The target is a tubby C-terminal domain-like protein from Oceanobacillus luteolus, or possibly one domain of it: MELFAALPFYKPSDKTIYIYDSNHEEIGYVQRNYTSRLNRVANHLPISILENTNIIGEQDGYTLEIQEQSFKANLLKLKWDVYLERDGNKESFLMEDLTKISTDPELAYHKTEHRYLLKKDGLSGNWLVSIEDSPFICAEVKVLKQVPNQIKITLNTHDLKAIEVLGMYYVIHLVY

The starting design is a 63-residue minibinder: GLSPEARAEIASLLRLREWVTAVVRPEWEKLKAAGDKEKMESLLRVLGIFMRRIADAIEEAKQ

Modelled complex:
Amino acid sequence: MELFAALPFYKPSDKTIYIYDSNHEEIGYVQRNYTSRLNRVANHLPISILENTNIIGEQDGYTLEIQEQSFKANLLKLKWDVYLERDGNKESFLMEDLTKISTDPELAYHKTEHRYLLKKDGLSGNWLVSIEDSPFICAEVKVLKQVPNQIKITLNTHDLKAIEVLGMYYVIHLVY
Amino acid sequence: GLSPEARAEIASLLRLREWVTAVVRPEWEKLKAAGDKEKMESLLRVLGIFMRRIADAIEEAKQ
């Protein structure tokens, strides 16, 4: 399944990133979630102004939230809690930065029994989402244009939603 | 008075300085005493990420 999105040119932007299929039909969206800074008024407002990479999204009745963990938890490695909810059933997962060198970013998403890895493929130049220790490519993100940043997502699995793949890509794009 | 943008910038810089002094520097000294060069490099990388966030927050305030 091929899907299309345009990321904001400007990283601080909170513009909605819509996901379109090959028929130009909107199937979902993601965007930065600055509301979480306001919801931490009592104890965390000064820290939350350090612009956490928080994301929300919606697709097919699912809501997605990616919420960066605290400064103390993230001192040596950035980590995020991922919440996926439909019809009142909420699951939580872990996303973590595996990057060793900032010019070679890598992200892990621990969903149920699988560890999904997002990394740029050296041969194709595309970003691949794979299951750790598996040759299976769950999704591929190809950059069509740099400005504005237009991407094509090829989704090869039913185990990840487009908003999850775009969420992984957007998180690492905001960080690096 | 200062503009809202200037207030946000000053506040962000003060919080960065507090975080560096209270959190980053003690962890750096701990890792240095342990000789853990890999974690020291990780700490510098994370510090760089947060410094970039301050720059992005300042740019956002100009919107």

The site centers on target Phe71 and the loop from Leu75 to Leu78, which both binder helices contact. Helix 2 also reaches target Leu50, Val175 and Tyr176, and forms salt bridges with target Arg37, Glu68, Asp97 and Lys100. All structures and binding outcomes here are predicted, not measured.

## Mutant 1: F50Q

The modeled complex suggests that F50Q tightens binding relative to the starting design. Phe50, on binder helix 2, packs against target Phe71 and Leu78, whereas glutamine keeps only Phe71. Binder Arg45 also exchanges a hydrogen bond to target Tyr176 for packing on Lys100. A slimmer, polar side chain may suit this spot better than a ring. The mutant becomes the incumbent, the best design so far.

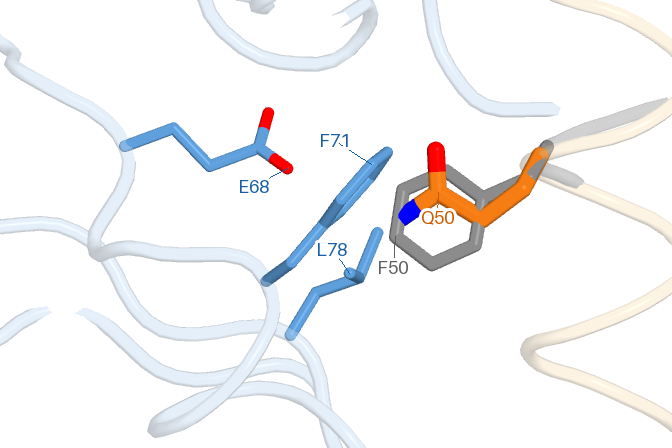
F50Q with target Glu68, Phe71 and Leu78, showing the old side chain in gray, the new in orange and target residues in blue. These views use one predicted model apiece and draw its polar contacts as dashes; a bond that most other predictions lack is treated as absent in the text.

## Mutant 2: R15A

For R15A, the prediction is that binding holds. Arg15, on binder helix 1, only grazes target Pro46, and alanine rests on target Ile47. Binder Arg52 gains a hydrogen bond to the backbone of target Val175. These changes bring no evident net benefit, and the incumbent stays.

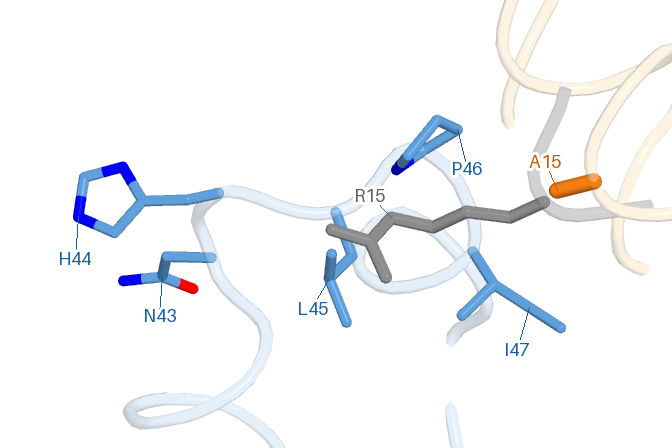
R15A beside the target segment from Asn43 to Ile47.

## Mutant 3: K39V and Q50V

With K39V and Q50V, the binder is predicted to hold the target far less firmly. In the incumbent, these helix 2 residues contact target Leu76 and Phe71, respectively. The mutant cannot be placed reliably. Short, branched valines may lack reach or weaken the helix, but neither mutation can be blamed alone, and both are dropped.

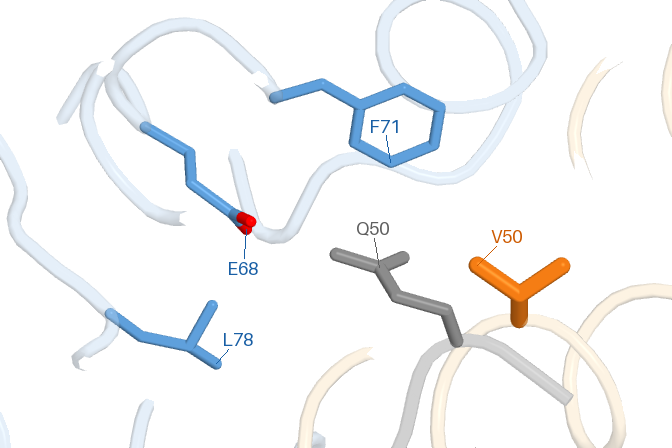
Q50V laid onto the earlier design's pose, with target Glu68, Phe71 and Leu78.

## Mutant 4: E60W

Modeling suggests that E60W leaves binding about level with the incumbent. Glu60, late in binder helix 2, lies near the like-charged target Glu51. Tryptophan removes that pairing and spreads over target Tyr10, Pro12, Tyr34, Arg37 and Arg40. Binder Arg52 again bonds to target Val175 but approaches the positive Lys11. The added packing yields no clear gain, and the mutation is not kept.

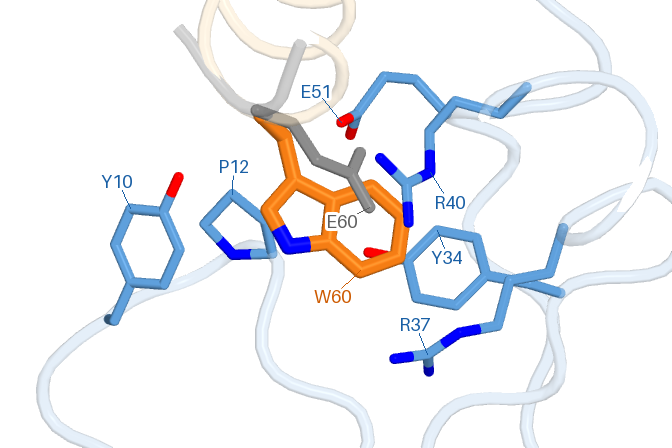
E60W among target Tyr10, Pro12, Tyr34, Arg37, Arg40 and Glu51.

## Mutant 5: S42F

For S42F, the computed consequence is much weaker binding. Ser42, on binder helix 2, just brushes target Leu76, and the mutant has no dependable bound arrangement. There may be too little room for a ring beside this target loop. Serine is retained.

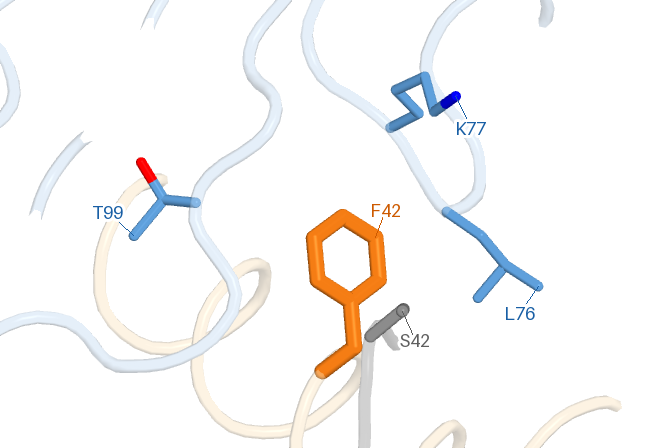
S42F near target Leu76, Lys77 and Thr99.

## Mutant 6: L31F and E60F

With L31F and E60F, the binder is expected to hold the target about as firmly. On helix 1, Phe31 packs against target Leu76, which leucine scarcely reached. Binder Phe60 lies on target Tyr10, Pro12 and Tyr34, with a backbone hydrogen bond to Tyr10, and the bond from binder Arg52 to target Val175 recurs. Extra aromatic contact again brings no net advantage, so the incumbent stands.

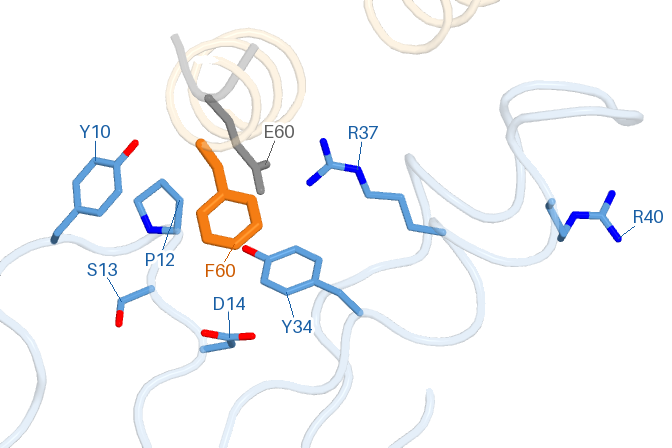
E60F with nearby target residues including Tyr10, Pro12 and Tyr34.

## Mutant 7: E27I and L43W

The model indicates that E27I and L43W together greatly loosen binding. In the incumbent, Glu27 on helix 1 and Leu43 on helix 2 both meet target Leu75, and Leu43 also touches target Leu76. No trustworthy pose emerges for the mutant. Tryptophan may crowd the loop, although its effect cannot be separated from that of isoleucine. Both are discarded.

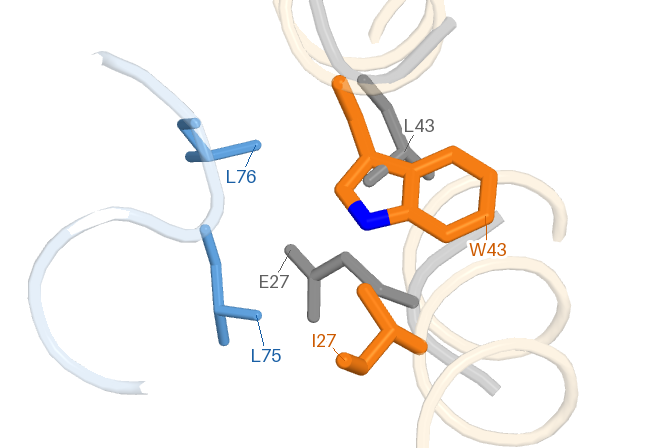
L43W and E27I beside target Leu75 and Leu76.

## Mutant 8: W19L and E60A

For W19L with E60A, predicted binding improves. The pose shifts, and on binder helix 1, Leu19 meets target Leu50 and Phe71, whereas tryptophan lay on Leu75. Binder Ala60 sheds the charge near target Glu51, packs on Tyr10 and Pro12, and makes a backbone hydrogen bond to Tyr10. Binder Val24 gains target Phe71 and binder Arg52 bonds to target Val175, while binder Arg45 and Ile49 lose some contact.

The smaller side chains may let the helices settle differently, but neither earns the credit alone. This mutant becomes the incumbent.

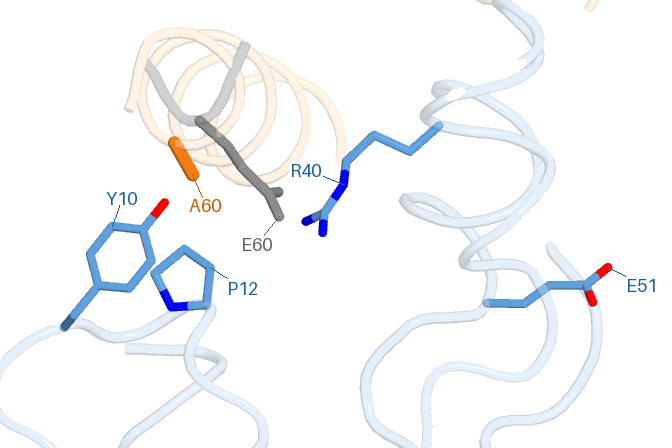
E60A with target Tyr10, Pro12, Arg40 and Glu51.

## Mutant 9: L43P

With L43P, the modeled binder grips the target much less firmly. Binder Leu43 contacts target Leu75 and Leu76, but proline keeps only Leu76. The pose moves, and binder Leu19 and Val24 lose target Phe71. Proline lacks the backbone NH that a helix uses and probably distorts helix 2. Leucine stays.

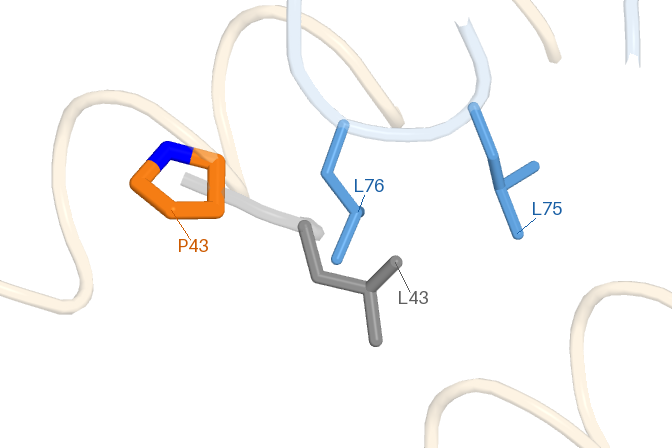
L43P against target Leu75 and Leu76.

## Mutant 10: V46N

The modeled complex suggests that V46N sharply loosens binding. Val46, on binder helix 2, sits against target Leu75 and Leu76, and asparagine retains only Leu76 in a shifted pose. Binder Gln50 gains contact with target Asn74 and Leu78, but binder Arg45 loses its hydrogen bond to the target Thr99 backbone. A polar amide seems poorly suited to these leucines, and it is not kept.

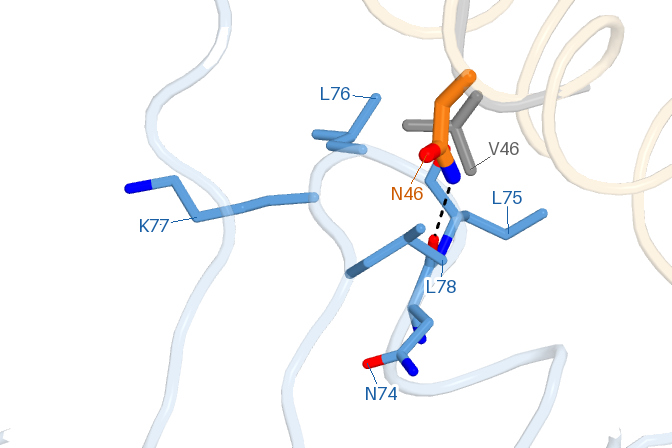
V46N alongside target Asn74 through Leu78.

## Mutant 11: V24T

For V24T, the predicted result is a large improvement in binding. Val24, on binder helix 1, packs on target Phe71, whereas the similarly sized but more polar threonine only skims Leu75. The pose shifts, bringing binder Leu16 onto target Pro46, Ile47 and Leu50, while binder Leu19, Val23 and Lys39 release target Phe71, Lys72 and Leu76, respectively. The gain plausibly comes from this reseating of helix 1 on a hydrophobic patch, since threonine itself touches so little. The mutant becomes the incumbent.

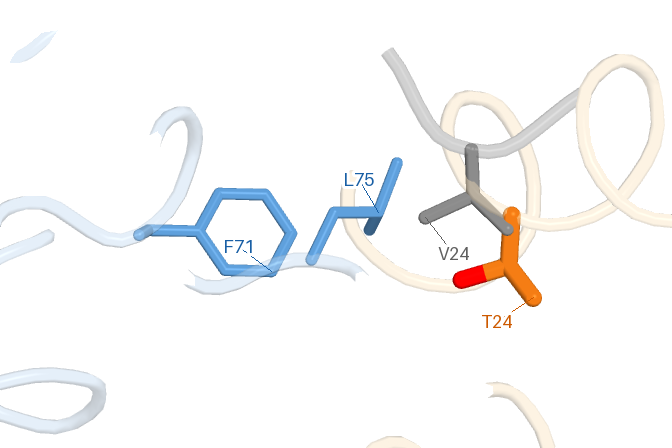
V24T near target Phe71 and Leu75.

## Mutant 12: Q50N

With Q50N, the binder is predicted to hold on about as firmly. Binder Gln50 now packs on target Leu50 and Phe71 and hydrogen-bonds to the Leu50 backbone. The shorter asparagine keeps only the Leu50 packing, which suggests that the other contacts are dispensable in this pose. Glutamine remains.

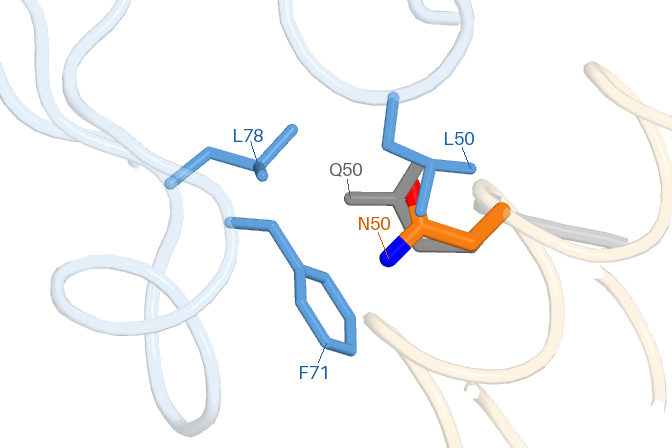
Binder Q50N with target Leu50, Phe71 and Leu78.

## Mutant 13: R52L

Modeling suggests that R52L weakens binding greatly relative to the incumbent. Arg52, on binder helix 2, hydrogen-bonds to the target Val175 backbone. A leucine side chain cannot do so and finds no stable contact. Helix 1 contacts also change, with binder Leu16 losing target Ile47 and binder Val20 losing target Leu50. Because the Val175 bond appears in earlier mutants without benefit, its value may depend on the pose, or the wider changes may share the blame. Arginine is kept.

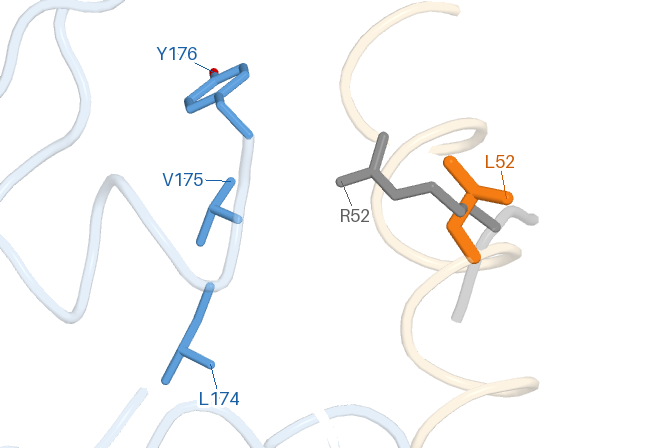
R52L beside target Leu174, Val175 and Tyr176.

## Mutant 14: V46N

For V46N, now made alongside Thr24, computed binding is far worse. Binder Val46 packs against target Leu75, Leu76 and Lys77. Asparagine keeps Lys77 and hydrogen-bonds to the backbone of the leucines instead of packing on them. Binder Arg45 also loses target Lys100, and binder Ile49 loses target Val175. The new bonds apparently cannot replace nonpolar packing, so valine stays.

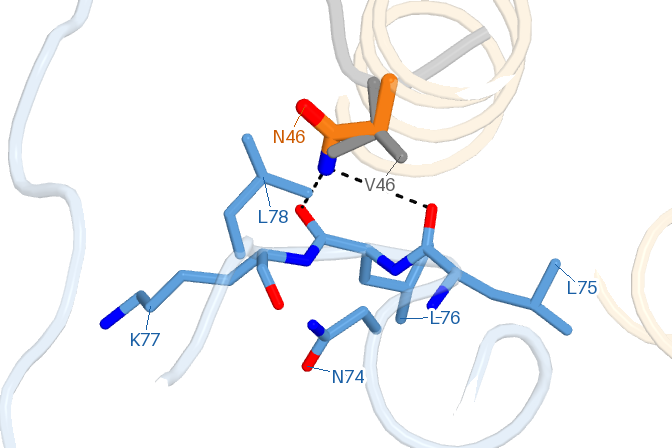
V46N in the Thr24 design, with target Asn74 through Leu78.

## Mutant 15: E27Y

With E27Y, the binder's predicted grip is essentially unchanged. Glutamate and tyrosine at this helix 1 position both rest on target Leu75, so the contact seems not to need a negative charge. The incumbent is retained.

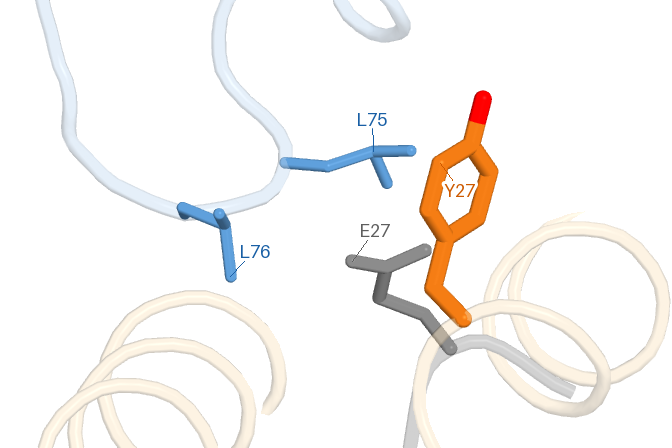
E27Y next to target Leu75 and Leu76.

## Mutant 16: R15E

The modeled complex suggests that R15E does not appreciably change binding. Binder Arg15 lightly touches target Leu45, and glutamate packs against it. Together with the alanine result, this implies that charge matters little at this helix 1 position. The mutation is not carried forward.

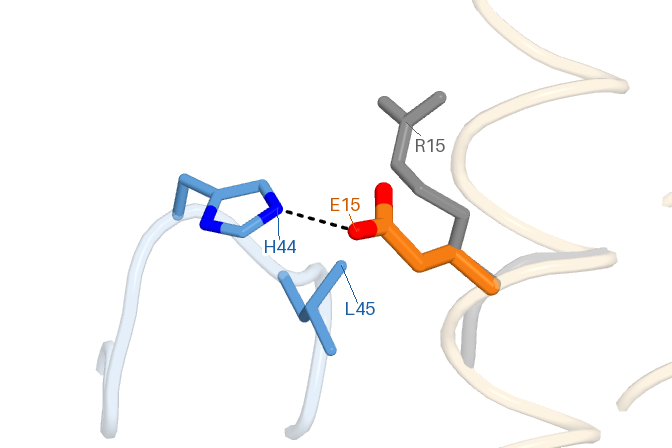
R15E near target His44 and Leu45.

## Mutant 17: R53T

For R53T, predicted binding falls steeply. Arg53, on binder helix 2, forms a salt bridge with target Glu68, hydrogen-bonds to target Asn52, Thr53 and the Leu50 backbone, and packs on Leu50 and Asn52. Threonine keeps only the Asn52 packing. The pose shifts, and binder Leu16, Leu19 and Val20 lose hydrophobic contacts. A short, neutral side chain probably cannot span this polar network, and the incumbent stands.

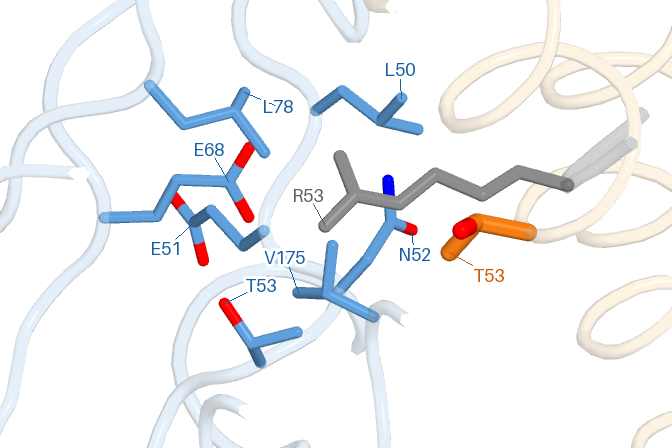
Binder R53T with target residues including Leu50, Asn52, Thr53 and Glu68.

## Final design and target preferences

The best design overall is mutant 11, which carries W19L, V24T, F50Q and E60A and is predicted to bind far better than the start, with a confidently modeled interface: GLSPEARAEIASLLRLRELVTAVTRPEWEKLKAAGDKEKMESLLRVLGIQMRRIADAIEAAKQ

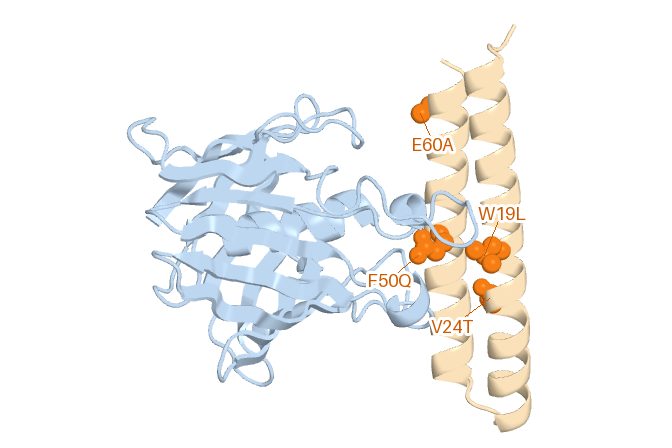
The final complex, with the target pale blue, the binder pale orange and side chains that differ from the start as orange spheres.

The predictions favor a binder that covers the target's hydrophobic patches with moderately sized aliphatic side chains. On helix 1, Leu16, Leu19 and Val20 together cover target Leu45, Pro46, Ile47 and Leu50, while binder Val23 meets target Phe71 and Leu75. On helix 2, Leu43, Val46 and Ile49 line the target loop from Leu75 to Leu78. Threonine is favored over valine at binder position 24, apparently through its effect on the pose, and an amide suits position 50.

Long, charged side chains supply most of the modeled polar anchoring. Binder Arg53 engages target Glu68, Asn52 and Thr53, and binder Arg52 reaches the target Val175 backbone. Binder Arg45 bonds to the backbone of target Thr99 and Lys100, although no mutation tests it.

The predictions disfavor the shorter, neutral replacements tried for binder Arg52 and Arg53, asparagine at 46, proline at 43 and a bulky ring at 42. Tryptophan at 43, isoleucine at 27 and valine at 39 or 50 are suspect only from paired mutations. Position 15 is tolerant, position 27 accepts tyrosine, and aromatics at 60 add contact without improving predicted binding.